A lone isoleucine follows a glutamate and an aspartate on a loop of our target, offering a hydrophobic foothold in an acidic neighborhood. The target is a lipoyl-binding domain-containing protein from Sphingomonadaceae, and the binder is a nanobody. Every structure and binding effect here is computed, and none has been measured.

Target: MSSTEIRVPDGIADEETEIVVANWLVDEGDHVDADDVVCELMVTKVTFEVPAPASGVLQQRASVEDIVAVGDLLGVIVAE

Starting nanobody: QVQLVESGGGSVQAGGSLRLSCAASGSITFTGIAAWFRQAPGKGREGVAVIGKKPYYRDAVKGRFTISQDNAKNTLYLQMNSLKPEDTAMYYCAAVDPDSDRPLSWNPGKYDYWGQGTQVTVSS

Predicted complex (target, then binder):
Amino acid sequence: MSSTEIRVPDGIADEETEIVVANWLVDEGDHVDADDVVCELMVTKVTFEVPAPASGVLQQRASVEDIVAVGDLLGVIVAE
Amino acid sequence: QVQLVESGGGSVQAGGSLRLSCAASGSITFTGIAAWFRQAPGKGREGVAVIGKKPYYRDAVKGRFTISQDNAKNTLYLQMNSLKPEDTAMYYCAAVDPDSDRPLSWNPGKYDYWGQGTQVTVSS
Repeated sequence: MSSTEIRVPDGIADEETEIVVANWLVDEGDHVDADDVVCELMVTKVTFEVPAPASGVLQQRASVEDIVAVGDLLGVIVAE
Repeated sequence: QVQLVESGGGSVQAGGSLRLSCAASGSITFTGIAAWFRQAPGKGREGVAVIGKKPYYRDAVKGRFTISQDNAKNTLYLQMNSLKPEDTAMYYCAAVDPDSDRPLSWNPGKYDYWGQGTQVTVSS
């Protein structure tokens, strides 16, 4: 069974800028297709959309309102 | 047994300052993640300042409030300057189990320990 990690994208903020998980658009355990937007990150006053890197079943690892950094784990997509 | 006890609240006029303290006892230390939250009547509990390796502040208090800790005294502080009537609320300190591997969060549900709160009232 293969899995693909969803991580905070590089280049959306510098190290001094707060990144907050603003929303999950897909529920825990639901199916996603590659490129579906799965969560939103708030960077200052701008919302950044995070696409699924693969198709499969979503496991959420970060929670809404968590403060995260570039490269932090947000979730995992498990192949069906 | 674990206990967080806030002090330093009170009534001040707008523009004034207060320094809140939160003393921890038992197995709690402020070497990990800690925070100050506040709750105004009829509103939910909102984060004010959180601290891990560095502090983060909500926009409404940025530049006016400073969170800090003194590990020798096992005490968390919130220095509140330039107070406004909008800052009127019950202020709570919060901490996580120091053995936990938990991210910083504005979500009050991510905190294991809470104080009883200290009232801050700012009159215009």

Numbering runs sequentially along each chain rather than following an antibody scheme. The isoleucine is the target's I67, and the binder's CDR3 lies along it and its neighbors E65 and D66, while CDR2 reaches toward the target's E15 and E18. Each mutant of the binder is compared with the incumbent, the best design so far.

We begin with V50L/P103A. V50, in CDR2, grazes the target's I67, and P103, in CDR3, rests against D66. The pair comes out far behind in the prediction, with no reliable binding pose. Crowding from leucine or a loop loosened by losing proline could be responsible, but the two can't be separated.

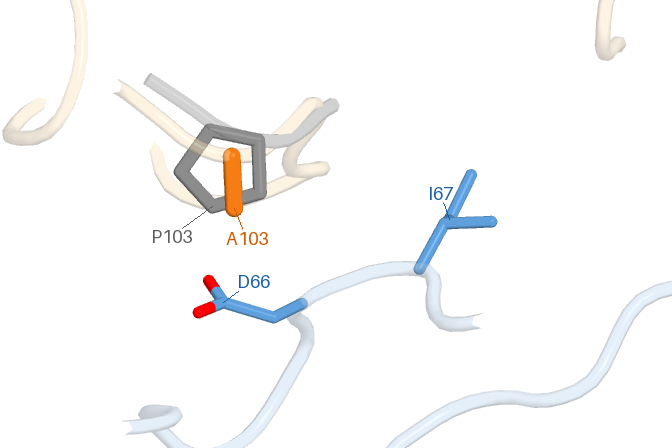
P103A near the target's D66 and I67, with the old side chain gray, the new one orange and target residues blue. The close-ups each come from a single predicted structure, whose polar contacts are dashed; the text goes by what most predictions agree on, which may be fewer bonds.

S105E/N107V changes two CDR3 residues. S105 hydrogen-bonds to the target's E65 backbone and to D66, which it also packs against, while N107 only brushes V64 and E65. The mutant is predicted to be very harmful and has no convincing pose. Glutamate among acids is a plausible culprit, though valine may contribute.

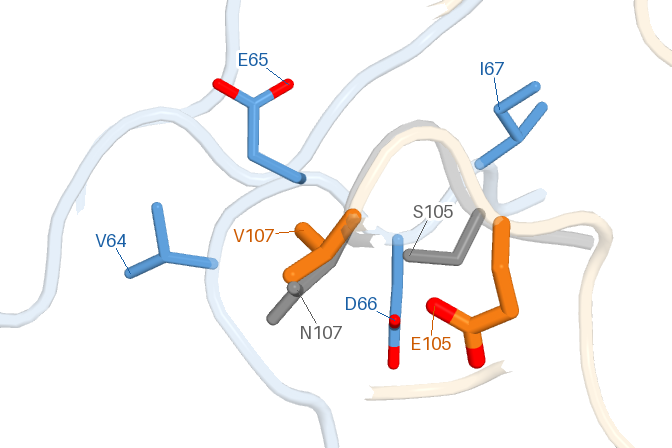
S105E/N107V laid onto the incumbent's pose, beside the target's V64, E65, D66 and I67.

S105K puts a positive charge on the same spot, replacing the hydroxyl that engages the target's E65 and D66. It is computed to be strongly unfavorable, again without a dependable pose. Since mutants of both charges fail, the position probably needs serine's small size and short-range hydrogen bonds.

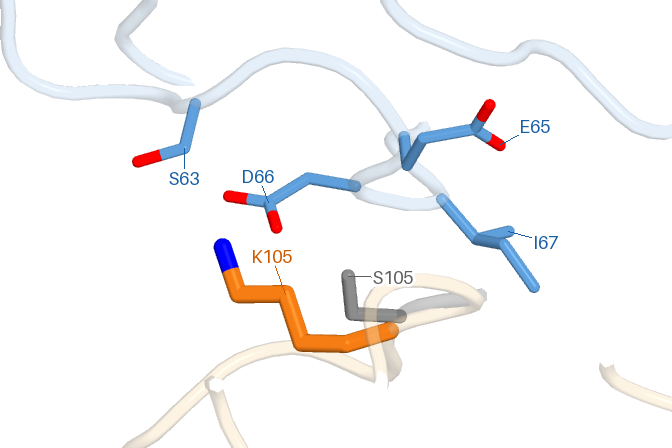
S105K laid onto the incumbent's pose, near the target's S63, E65, D66 and I67.

N107I replaces only the asparagine that skims the target's V64 and E65. In the prediction it falls far behind, and no trustworthy pose emerges. Such light contacts don't explain so large a loss; asparagine may help shape CDR3.

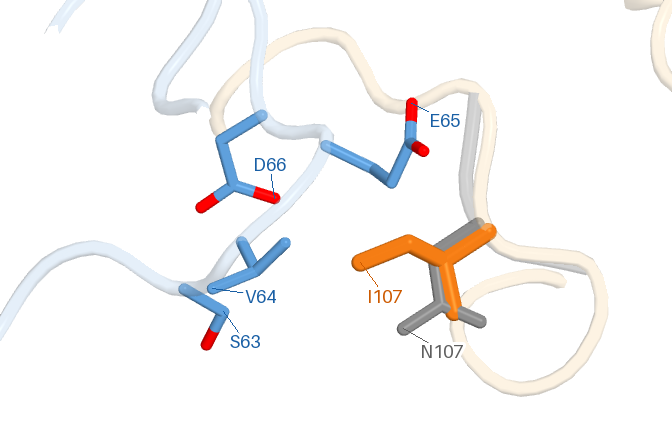
N107I laid onto the incumbent's pose, with the target's S63, V64, E65 and D66.

Next is L104P/K110T, both in CDR3. L104 packs against the target's I67 and shares a backbone hydrogen bond with it, while K110 hydrogen-bonds to S63 and forms a salt bridge with D66. The combination is predicted to be harmless but no improvement, so the incumbent stays. Proline keeps both I67 interactions, threonine scarcely reaches D66, and the binder's Y56 slips off E18. A gain and a loss may be cancelling.

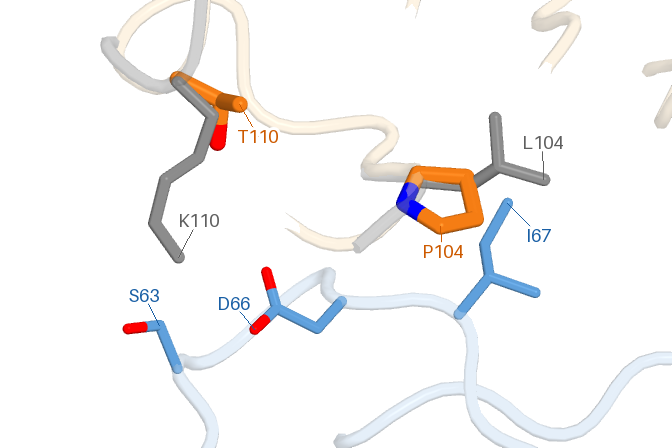
L104P/K110T with the target's S63, D66 and I67.

W106N swaps out a CDR3 tryptophan that covers the target's V20, E65 and I67, hydrogen-bonds to E18 and pairs with the E65 backbone. The computed effect is severely unfavorable, leaving no credible pose. Asparagine is presumably too small to span both target loops as the indole does.

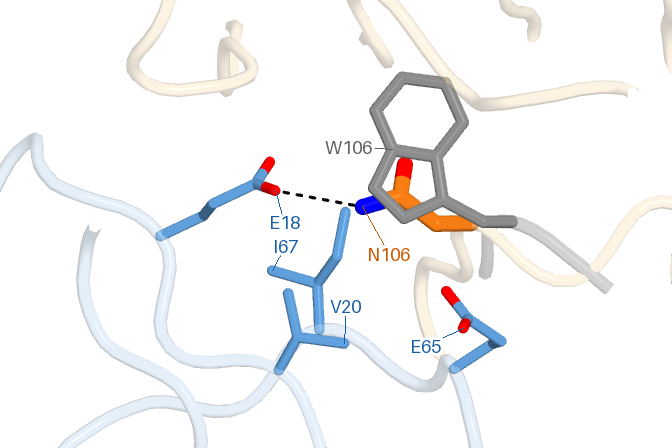
W106N among the target's E18, V20, E65 and I67.

P103Y puts an aromatic ring in place of the proline that leans on the target's D66. This mutant comes out ahead in the prediction and becomes the incumbent. Tyrosine packs against A62, D66, V68 and D72 and hydrogen-bonds to the L73 backbone. Reaching this extra surface seems to outweigh two losses, the binder's W106 contact with V20 and the K110 salt bridge with D66.

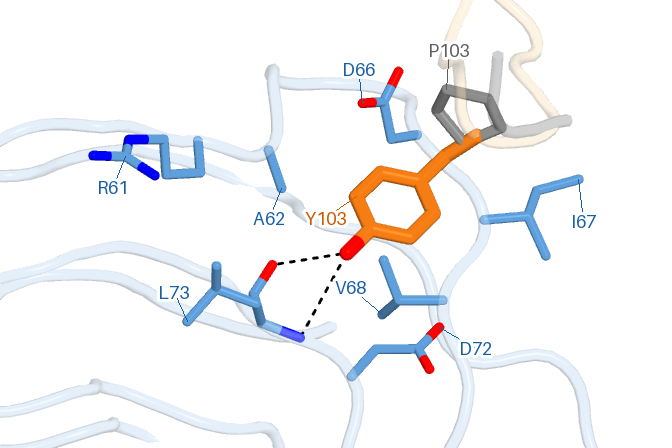
P103Y with target residues including A62, D66, V68, D72 and L73.

Y103K trades that ring, with its broad packing and its bond to the target's L73, for a flexible positive side chain. The prediction puts it far behind. Lysine forms a salt bridge with D72 but keeps none of the packing, suggesting that coverage matters more here than matching charge.

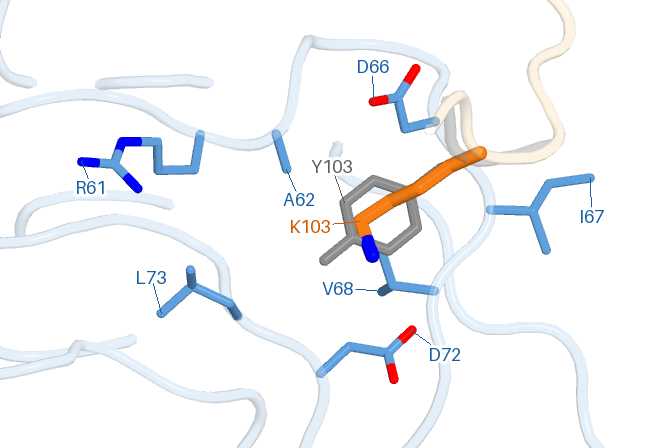
Y103K with target residues including A62, D66, V68, D72 and L73.

In CDR2, Y57P replaces a tyrosine that hardly meets the target's E18. The substitution is predicted to be harmful. Proline makes no lasting target contact, and the binder's W106 stops packing against E65. The effect is probably indirect, perhaps a distortion of the CDR2 backbone.

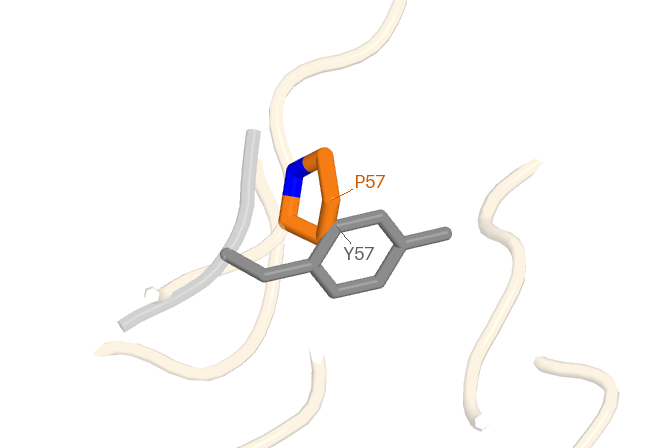
Y57P, with no target residue close enough to be drawn.

L104P now appears alone, at the leucine that holds the target's I67 through packing and a backbone hydrogen bond. It is computed to be favorable and joins P103Y in the incumbent. Proline preserves both interactions, while the binder's W106 loses its packing on E65. The contacts don't account for the gain, but proline may stiffen CDR3 in a useful shape. The earlier tie included K110T and lacked Y103, and either difference could matter.

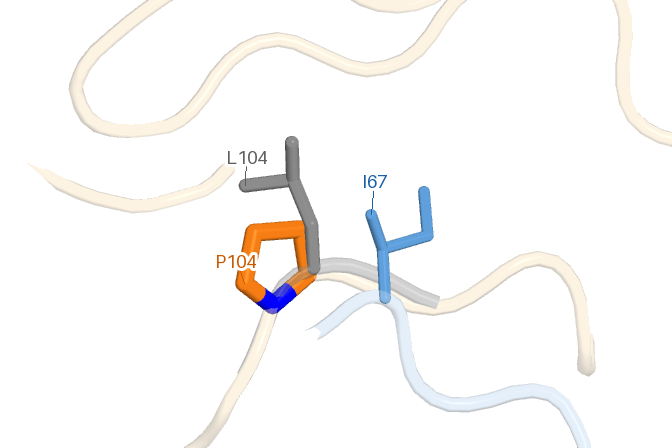
L104P beside the target's I67.

K54Y/Y56F alters two CDR2 residues. K54 hydrogen-bonds to the target's E15 backbone, and Y56 lies against E18 and I67. The prediction puts the pair ahead, and both substitutions are carried forward. Y54 hydrogen-bonds to E15 and packs against E15 and E16, while F56 touches E16, T17, E18 and I67. Together the rings appear to cover this acidic loop more fully.

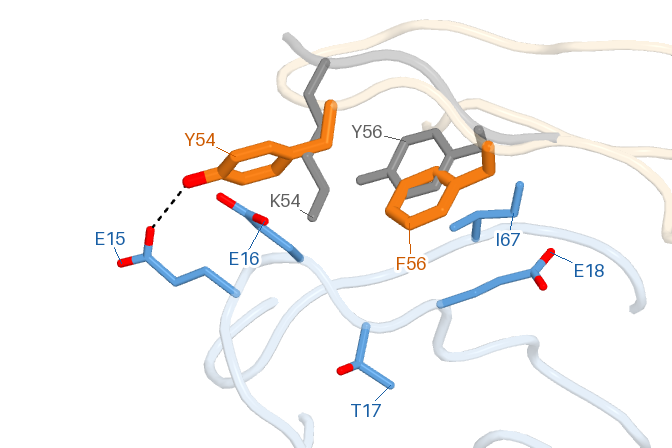
K54Y/Y56F with the target's E15, E16, T17, E18 and I67.

F56Y restores the hydroxyl on the ring that spans the target's E16 to E18 and I67. It is predicted to be neutral, and the incumbent keeps phenylalanine. Tyrosine packs only against E18 and I67, so the extra contacts seem to count for little. That points to K54Y as the likely source of the previous gain.

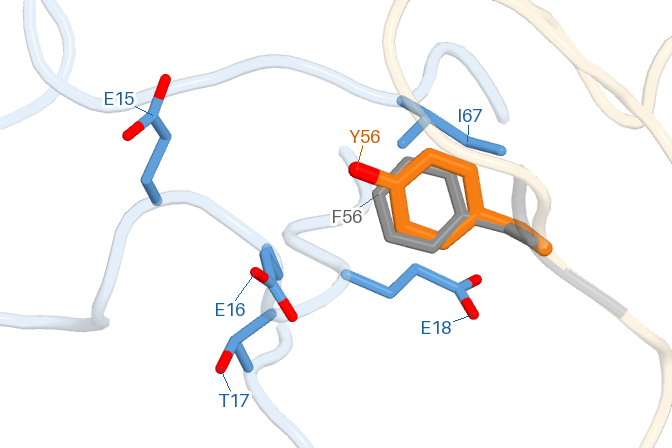
F56Y with the target's E15, E16, T17, E18 and I67.

F56L puts an aliphatic side chain over the same stretch of the target, E16 to E18 and I67. This proves highly unfavorable in the computation. Leucine reaches only I67, the binder's Y54 lets go of E15, and N107 loses the packing it has by now developed with E65. An aromatic ring at 56 probably both bridges the target loops and supports Y54.

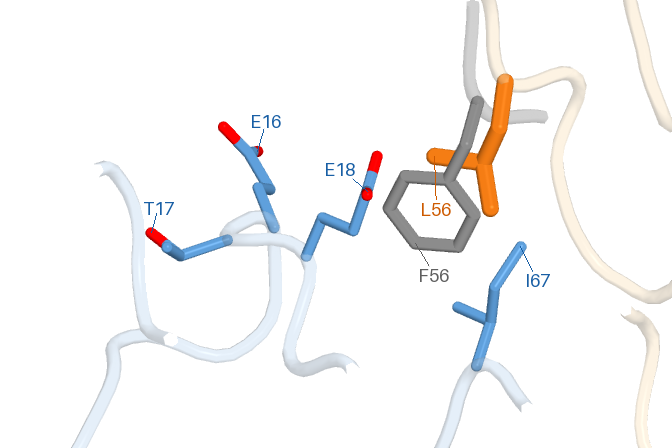
F56L with the target's E16, T17, E18 and I67.

N107L replaces the asparagine now resting on the target's E65. The mutant comes out behind in the prediction. Leucine still packs there, and the binder's K110 gains a hydrogen bond to the V64 backbone and a salt bridge with D66. Y54 also shifts from E16 to A69. But S105 loses its hold on D66, which may be the greater cost.

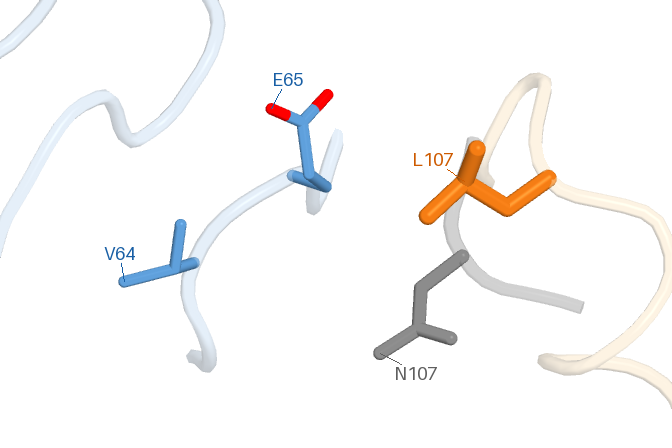
N107L beside the target's V64 and E65.

W106R offers arginine in place of the tryptophan that bonds to the target's E18 and E65 backbone and packs against I67. The predicted harm is large. Arginine makes a salt bridge with E18 and keeps the backbone bond, but the I67 packing disappears, as does the binder's N107 contact with E65. Charge apparently can't replace the indole's hydrophobic face.

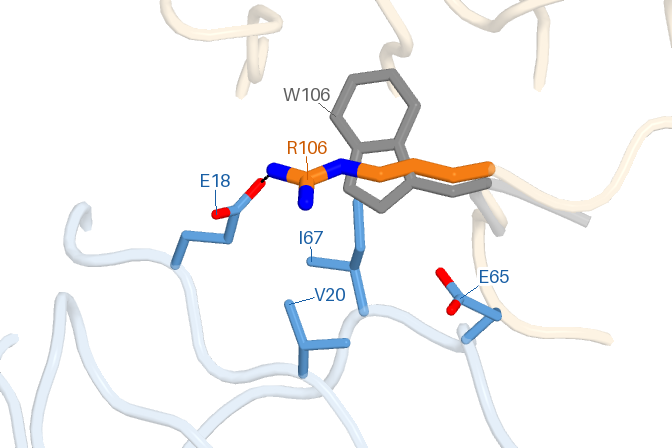
W106R among the target's E18, V20, E65 and I67.

V50L/N107F enlarges the binder's valine at the edge of the target's I67 and its asparagine against E65. The result is computed to be very unfavorable. L50 packs against I67 and F107 against E65, and K110 and Y54 gain the same contacts as with N107L. However, S105 again loses D66, and W106 loses its backbone bond to E65. Added bulk may displace CDR3, though neither substitution can be blamed alone.

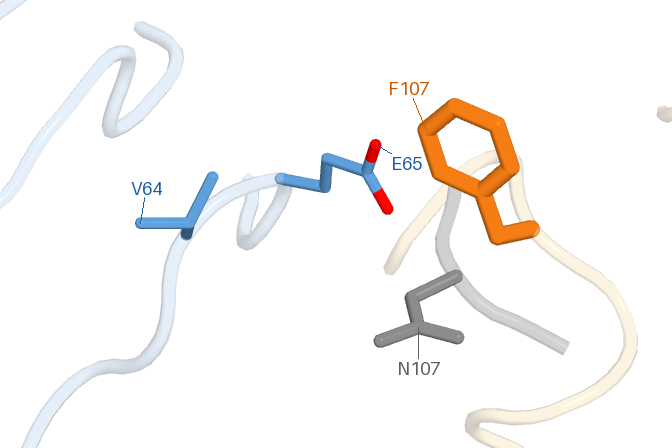
N107F beside the target's V64 and E65.

The best design overall is K54Y/Y56F/P103Y/L104P. It comes out far ahead of the starting nanobody in the prediction, with a confidently modelled interface.

Final nanobody: QVQLVESGGGSVQAGGSLRLSCAASGSITFTGIAAWFRQAPGKGREGVAVIGKYPFYRDAVKGRFTISQDNAKNTLYLQMNSLKPEDTAMYYCAAVDPDSDRYPSWNPGKYDYWGQGTQVTVSS

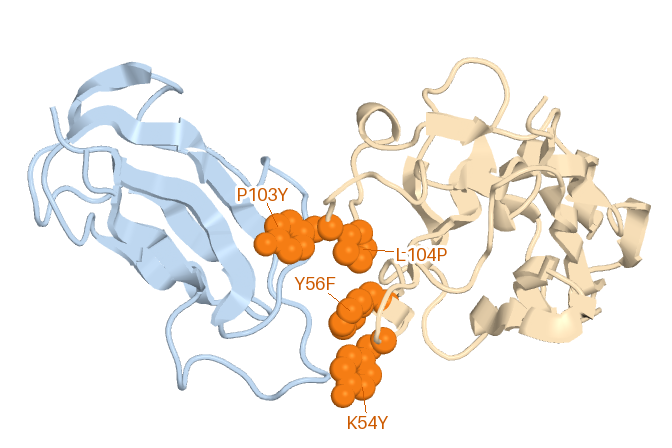
The whole final complex, with the target pale blue, the binder pale orange and the side chains that differ from the start as orange spheres.

For this target, the predictions favor aromatic coverage around a CDR3 whose backbone pairs with the target's E65 and I67. On the binder, that means tyrosine at 103 reaching toward V68 and L73, proline at 104 against I67, a small serine at 105 bonding to E65 and D66, and tryptophan at 106 linking E18 with I67. In CDR2, they favor tyrosine at 54 over the target's E15 and E16, and either phenylalanine or tyrosine at 56.

They argue against leucine at 56, proline at 57 and hydrophobic replacements for the binder's N107. They also discourage answering this acidic surface with positive charge alone: lysine at 103 and arginine at 106 each form a salt bridge, yet both are predicted to bind far worse than the rings they replace.